# Tuning a minibinder against an LprI-like domain

A cysteine lies within the helical surface studied here, in the company of tyrosines, arginines and other polar side chains. The surface belongs to a bacterial lysozyme inhibitor LprI-like N-terminal domain-containing protein, the target of a 65-residue minibinder. Nothing has been tested at the bench: all structures and effects on binding are computed.

Target sequence: MKFHPLLLVSLLTCLVLPAAHGQSQLELNTQACGEYQKADGQLNSVYQQIRRQYSGQKQFLDKLTRAERAWIAYRDAHLDSRFPSNNPQLEYGSVYPMCRCQELTQLTRERIQFLKRWVEGVPEGEVCSGSIRISAVNRPLASRCGSSATHSDQTKG

Starting binder: SVEETALAMFKFAIRDSTDPAQAAELQSIVDRLETEDLSDGEREALINRGQLVMPAPISAAGRDR

Modelled complex:
């Protein structure tokens, strides 16, 4: 029998080398908080798009602003409940910035998905639309009823 | 680099901050990292501090006028 566990040890050694270059906690914290800033920027983009698309609907926009401010207050209170220390660096240690920013990212991405309903709209016939616009079903390629759809407007680009 | 990424994050947070104490501390951290001749340990400590001071940026709704 020529085959022996020495070949398995060699394979394991190769797999370990990449893991040995793992990221520091400083790098992980920075990465997590960078992901949060990206998610917050996306939320801001969605919120501003709603304000542009609904610009004539003053009552809705005033109530949307109030809803988003209430959500910010909820977000901060939620974080306080998740990490309830008056000295989080001492209590939770060096992972705290990463953990906090990961939680913020999750909350923010959930809020983005909820707000996107106003951007995307709802299908015609939806009875619970409220302030959400009715969208065209199967949004056409570059507006198939519009100027660009029919005869190679895409080929100009 | 980690430091370039952190500086960009801190500058973004300063721009959007509604908390003057937060903005002032982050600005001090940015200024020190960009202008002082600091050791690697001092740089790491400032980056860590900045991430602890950097609350979540206020969403666009908080900045809406």
């Amino acid at each position: 029998m020529k085959f022996h566990p020495l070949l398995l040890v060699s394979l394991l050694t190769c797999l370990v080398l990449p893991a040995a270059h793992g990221q520091s906690q400083l790098e992980l914290n920075t990465q997590a908080c960078g992901e949060y800033q990206k998610a917050d920027g996306q939320l801001n983009s969605v919120y501003q798009q709603i304000r542009r698309q609904y610009s004539g609907q003053k009552q809705f926009l005033d109530k949307l602003t109030r809803a988003e401010r209430a959500w910010i207050a909820y977000r901060d209170a939620h974080l306080d409940s998740r990490f309830p220390s008056n000295n989080p660096q001492l209590e939770y240690g060096s992972v705290y910035p990463m953990c906090r920013c990961q939680e913020l990212t999750q909350l923010t991405r959930e809020r983005i998905q909820f707000l996107k309903r106003w951007v995307e709209g709802v299908p015609e016939g939806e009875v619970c639309s409220g302030s959400i616009r009715i969208s065209a079903v199967n949004r056409p390629l570059a507006s198939r009823c519009g100027s660009s759809a029919t005869h190679s407007d895409q080929t100009k680009g | 680099s980690v430091e370039e990424t952190a500086l960009a994050m801190f500058k973004f947070a300063i721009r959007d901050s509604t908390d003057p104490a937060q903005a002032a501390e982050l600005q001090s951290i940015v200024d020190r990292l960009e202008t002082e001749d600091l050791s690697d340990g001092e740089r790491e400590a400032l980056i860590n501090r900045g991430q602890l001071v950097m609350p979540a940026p206020i969403s666009a709704a908080g900045r809406d006028r």

The binder's first and third helices lie against the target near Leu26, Thr30, Cys33 and Gln37, while its tail loop reaches the target's Tyr47 and Arg69. Each design mutates the template, meaning the best binder so far, and is compared with it.

## F12K and D64F

Problem: Could F12K with D64F cost the binder some of its grip?

Solution: No, the predicted grip tightens greatly, and this becomes the template. In the first helix, Lys12 meets the target's Gln37 as Phe12 did. In the tail, Asp64 made a backbone hydrogen bond to the target's Arg69, whereas Phe64 rests against Tyr47, Glu68 and Ile72, a plausible berth for a ring. The pose also shifts, and the binder's Arg63 gains a salt bridge to Asp40. Neither mutation can take sole credit.

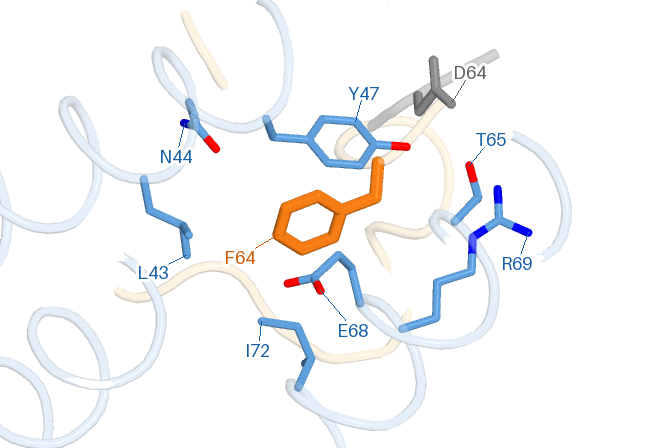
D64F near the target's Tyr47, Glu68 and Ile72, with the old side chain gray, the new one orange and target residues blue. These views use one predicted model apiece and draw its polar contacts as dashes; some don't hold up in repeat predictions, and the text doesn't count them.

## I47L and F64E

Problem: How do I47L and F64E affect recognition of the target?

Solution: Predicted recognition suffers badly, so the template stays. Leu47, in the third helix, keeps the old contact with the target's Leu26. Glu64 hydrogen-bonds to the target's Tyr47 and forms a salt bridge with Arg51, but leaves Glu68 and Ile72. The polar bonds may be poor compensation for the ring, though I47L could contribute.

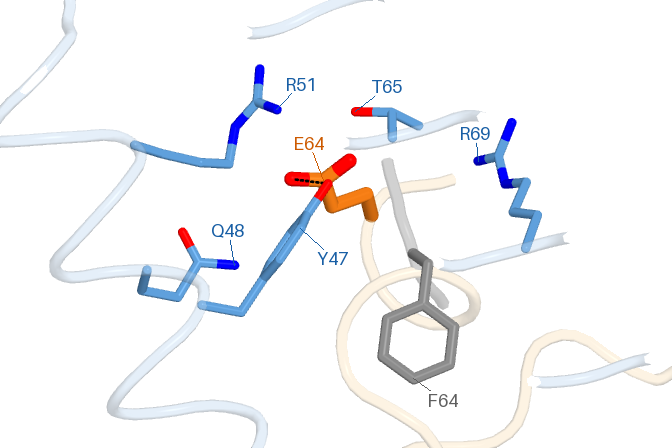
F64E near the target's Tyr47 and Arg51, with the old binder laid onto the new pose.

## A61Q

Problem: Can you tell how binding shifts, if at all, with A61Q?

Solution: Modelled binding hardly shifts, and the template is kept. The tail's Ala61 makes a backbone hydrogen bond to the target's Arg69, which Gln61 only grazes. That bond seems dispensable.

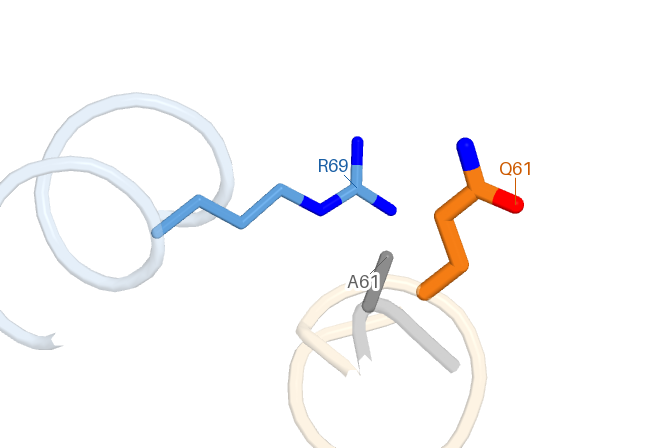
A61Q beside the target's Arg69.

## E44D and L52M

Problem: How would binding shift if the binder took on E44D and L52M?

Solution: It is predicted to weaken, so neither third-helix mutation is kept. Asp44 still meets the target's Leu26. Met52 retains leucine's contacts with the target's Gln89, Tyr96 and Pro97 but loses a backbone hydrogen bond to Arg100. The binder's Asn48 also loses its bond to Asn29. A shorter acid or a more flexible methionine may seat the helix less well.

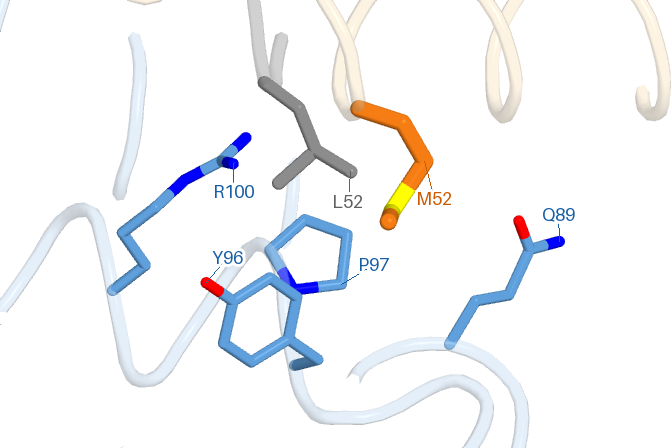
L52M among the target's Gln89, Tyr96, Pro97 and Arg100.

## A13L and N48H

Problem: Could A13L and N48H loosen the binder's hold?

Solution: Yes, the computed hold loosens sharply, and the template stands. In the first helix, Ala13 brushes the target's Gln37, while Leu13 finds no lasting partner. In the third, His48 trades asparagine's hydrogen bond to the target's Asn29 for one to Gln89, touching Ser94 as well as Pro97. The binder's Val2 and Lys12 lose contacts, suggesting that the added bulk unsettles the first helix.

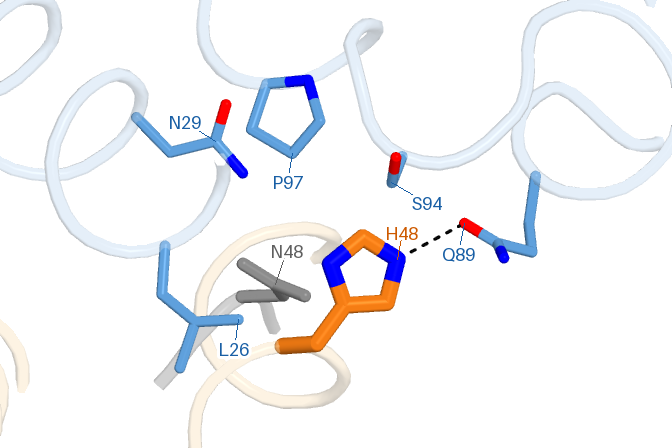
N48H near the target's Asn29, Gln89, Ser94 and Pro97.

## A6E and M9F

Problem: What do A6E and M9F do to recognition?

Solution: It is predicted to suffer greatly, and both first-helix mutations are dropped. Glu6 hydrogen-bonds to the target's Thr30, which alanine scarcely reaches. Phe9 keeps methionine's contacts with the target's Cys33, Gly34 and Gln37 but loses the backbone bond to Gln37. The third helix loses contacts too, so these larger side chains may crowd the interface.

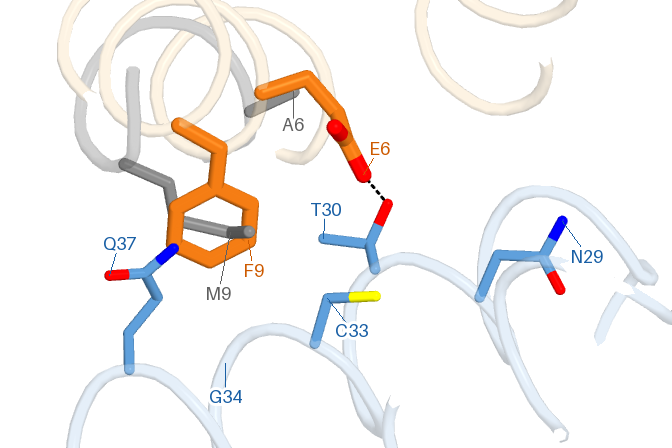
M9F and A6E facing the target's Thr30, Cys33, Gly34 and Gln37.

## V2R and A61R

Problem: Which way, if any, does binding move with V2R and A61R?

Solution: Predicted binding moves far downward, leaving the template in place. Before, Val2 in the first helix sits against the target's Leu26, Glu27 and Thr30, and Ala61 bonds through the backbone to Arg69. The variant has no reliable placement. Repulsion between Arg61 and the target's Arg69 is one possibility, as is a poor fit for Arg2.

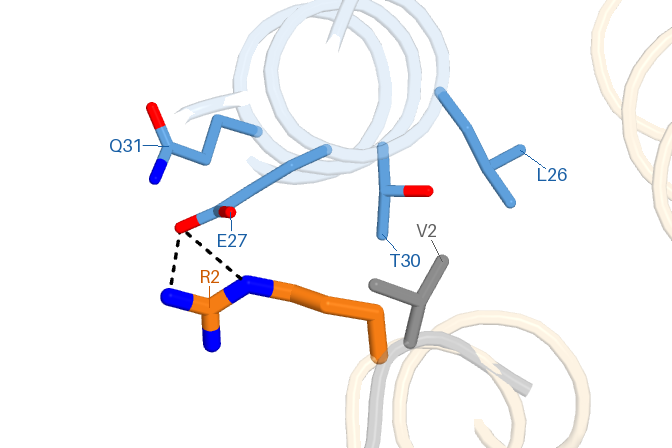
V2R near the target's Leu26, Glu27 and Thr30.

## F64L and R65Q

Problem: How would binding respond to F64L and R65Q?

Solution: It would likely weaken, by prediction, so the template is unchanged. Leu64 still meets the target's Tyr47 and Glu68 but misses Ile72, perhaps because it is smaller than phenylalanine. At the tail's tip, Gln65 gives up backbone bonds to the target's Tyr47 and Arg51 and just skims Arg69.

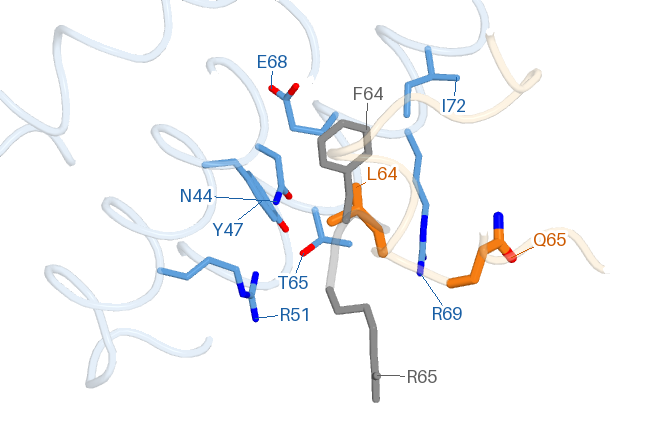
F64L and R65Q near the target's Tyr47, Arg51, Glu68 and Ile72.

## M9Q and P55H

Problem: Could M9Q and P55H cost the binder some grip?

Solution: No, the modelled grip tightens, and both enter the template. Gln9 gives up methionine's contacts with the target's Cys33 and Gly34, stays with Gln37 and hydrogen-bonds to the backbone of Thr30. At the end of the third helix, His55 keeps proline's contacts with the target's Tyr36 and Leu104, and adds Cys33, Cys101 and a backbone bond to Arg100. Its ring may fill this spot better, but the two contributions cannot be separated.

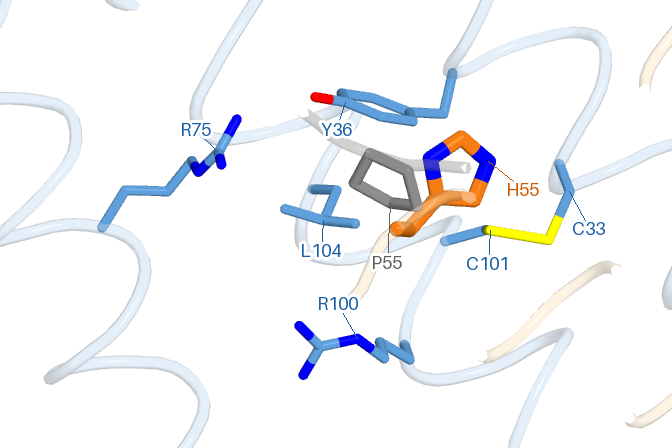
P55H among the target's Cys33, Tyr36, Arg100, Cys101 and Leu104.

## L52F and A56L

Problem: How well is the target recognised with L52F and A56L?

Solution: Far less well in the prediction, so the template stays. Phe52 adds the target's Pro88 to leucine's partners, Gln89, Tyr96 and Pro97. Leu56, where the loop begins, makes as little contact with the target's Arg100 as alanine did. The contacts do not explain the drop.

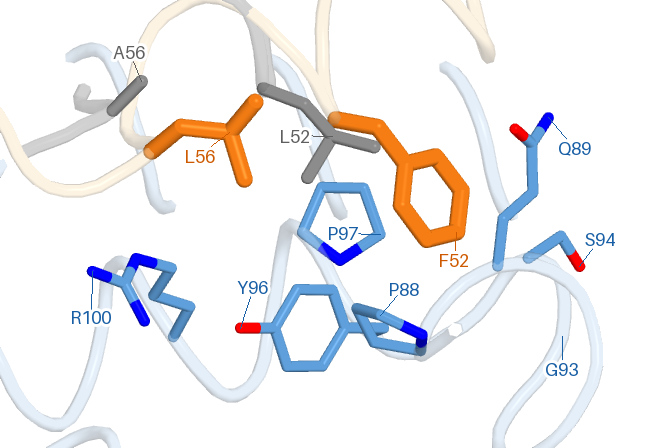
L52F and A56L near the target's Pro88, Gln89, Tyr96, Pro97 and Arg100.

## E44Q and R63K

Problem: Does binding shift with the E44Q and R63K variant?

Solution: Computed binding falls steeply, and neither is carried forward. Gln44 leaves the target's Leu26 for Ser94. In the tail, Lys63 preserves arginine's salt bridge to the target's Asp40 and hydrogen bond to Asn44, and now touches Ile72, but loses a backbone bond to Arg69. Either loss may matter, and keeping the salt bridge appears insufficient.

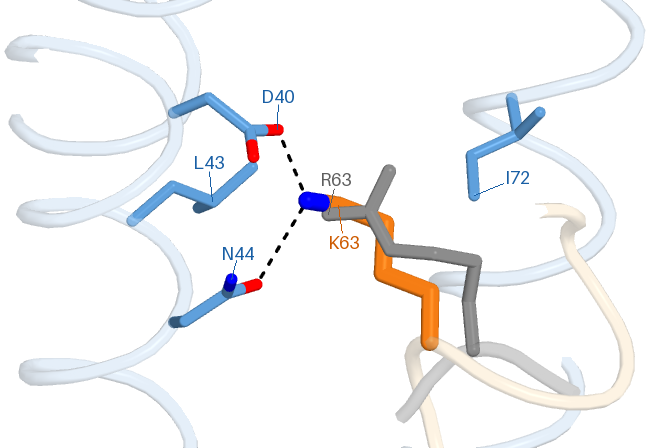
R63K beside the target's Asp40, Asn44 and Ile72.

## Q51V and L52E

Problem: What would happen to binding with Q51V and L52E?

Solution: It is expected to weaken greatly, and the template holds. The third helix normally sets Gln51 against the target's Cys33 and Leu52 against Gln89, Tyr96 and Pro97. The variant cannot be placed with certainty. Charged glutamate may suit the tyrosine and proline rings poorly, and valine is both short and less at home in a helix.

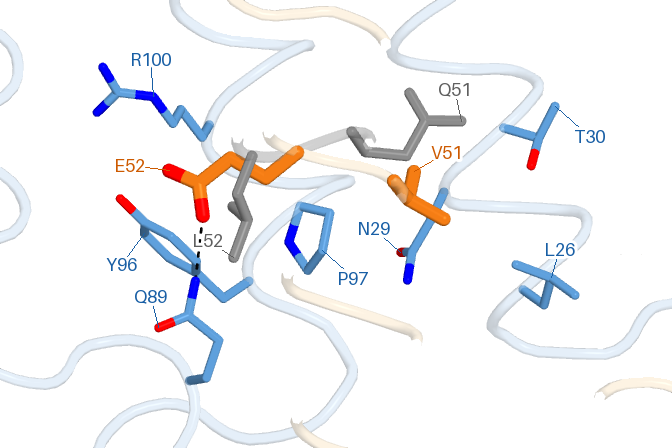
Q51V and L52E near the target's Asn29, Thr30, Tyr96 and Pro97.

## A6F

Problem: Could A6F weaken the binder's hold?

Solution: Yes, the predicted hold is much weaker, so Ala6 stays. Alanine lightly touches the target's Thr30, and with phenylalanine no dependable arrangement emerges. Together with the A6E design, this suggests there is room for only a small side chain.

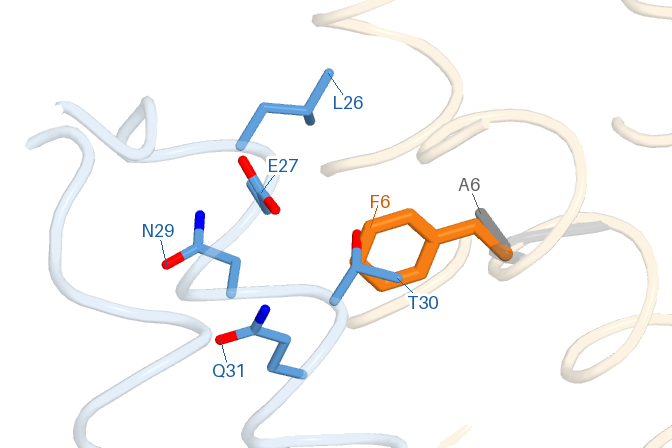
A6F near the target's Thr30, with the variant laid onto the earlier design's pose.

## Q51L

Problem: What effect does Q51L have on recognition?

Solution: Predicted recognition improves, and Leu51 joins the template. Glutamine touches the target's Cys33, while leucine also covers Asn29 and Thr30. The binder's Gln9 gains contact with Gly34 and a hydrogen bond to its backbone. A nonpolar, helix-friendly side chain with more reach than valine seems to fit well here.

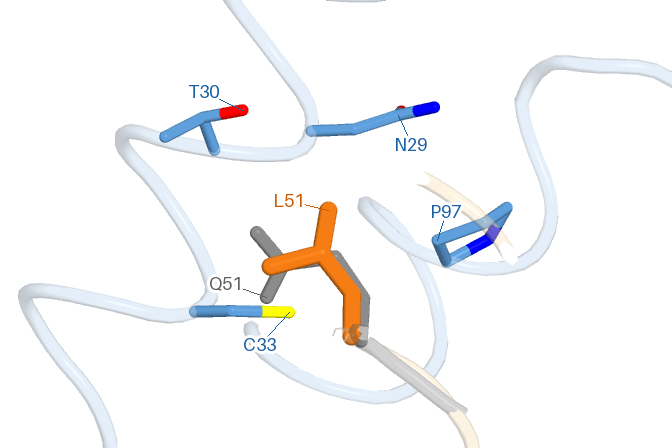
Q51L against the target's Asn29, Thr30 and Cys33.

## F64Q

Problem: How does binding shift, if at all, with F64Q?

Solution: It shifts downward in the model, and Phe64 is retained. The ring nestles among the target's Leu43, Tyr47, Glu68 and Ile72, while Gln64 settles nowhere. The binder's Ala60 also loses the target's Arg69 and Ile72. This lone mutation supports the idea that the ring anchors the tail.

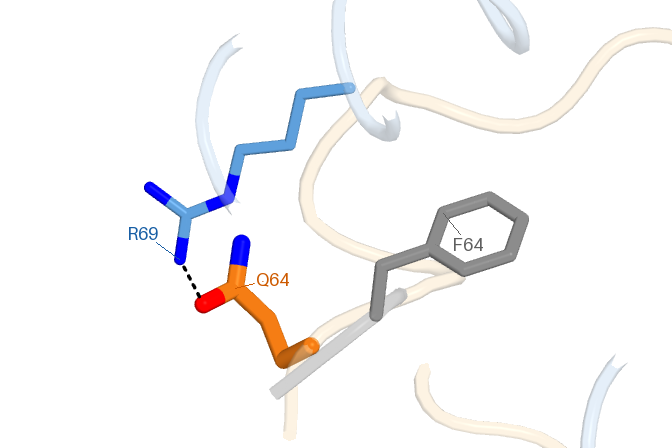
F64Q near the target's Arg69, with the old binder laid onto the new pose.

## T5K and R65L

Problem: How would binding change if the binder took on T5K and R65L?

Solution: It is predicted to stay about the same, and the template is kept. In the first helix, Lys5 has less contact with the target's Thr30 than threonine has. Leu65, like Arg65 in this template, only skirts the target's Tyr47, Gln48, Arg51 and Arg69. Both positions appear tolerant.

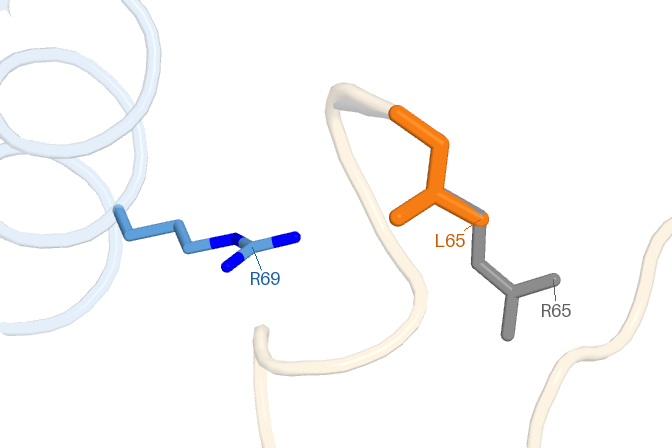
R65L beside the target's Arg69.

## V2Y and K12R

Problem: Could V2Y and K12R cost the binder any grip?

Solution: Yes, the computed grip loosens, and neither is adopted. Tyr2 keeps valine's contact with the target's Glu27 but loses Leu26, while Arg12 meets Gln37 as lysine does. As with V2R, a large residue may fit the start of the helix poorly, though neither change is tested alone.

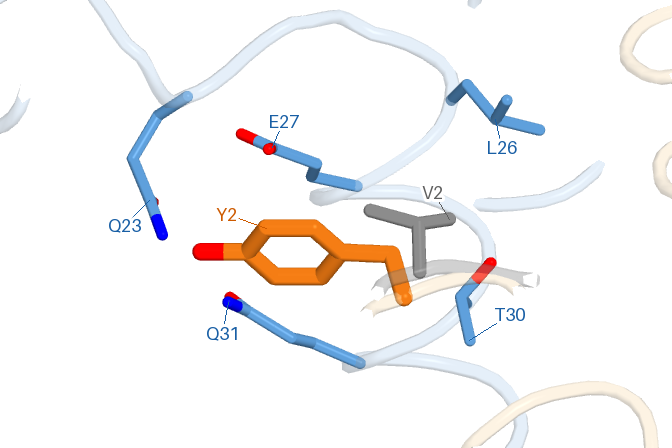
V2Y near the target's Leu26 and Glu27.

## The resulting binder

The best design carries M9Q, F12K, Q51L, P55H and D64F. Its predicted binding is far better than that of the starting binder, and its interface is modelled with confidence.

Final sequence: SVEETALAQFKKAIRDSTDPAQAAELQSIVDRLETEDLSDGEREALINRGLLVMHAPISAAGRFR

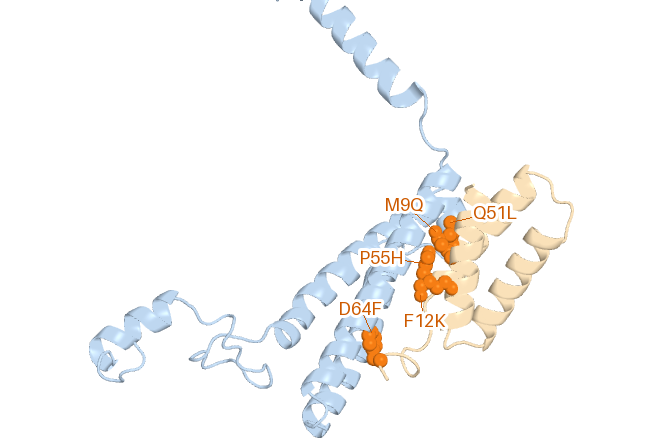
The whole final complex, with the target pale blue, the binder pale orange and side chains that differ from the start as orange spheres.

## What this target wants

The predictions favor an aromatic ring at binder position 64, against the target's Leu43, Tyr47, Glu68 and Ile72, and leucine at 51, over Asn29, Thr30 and Cys33. They also favor a small residue at 6. Single mutations support each of these preferences.

Paired mutations give less certain support for the binder's Gln9, bonding to the target's backbone at Thr30 and Gly34, and His55, beside the two cysteines, Tyr36 and Leu104. Similar evidence favors keeping Val2 and Glu44 by the target's Leu26, Asn48 by Asn29, Leu52 by Tyr96 and Pro97, and Arg63 by Asp40.

Binder positions 5, 61 and 65 tolerate some substitutions. The predictions argue against bulk at 2 and 6, acidic or polar residues at 64, and replacing Leu52, even with another nonpolar side chain.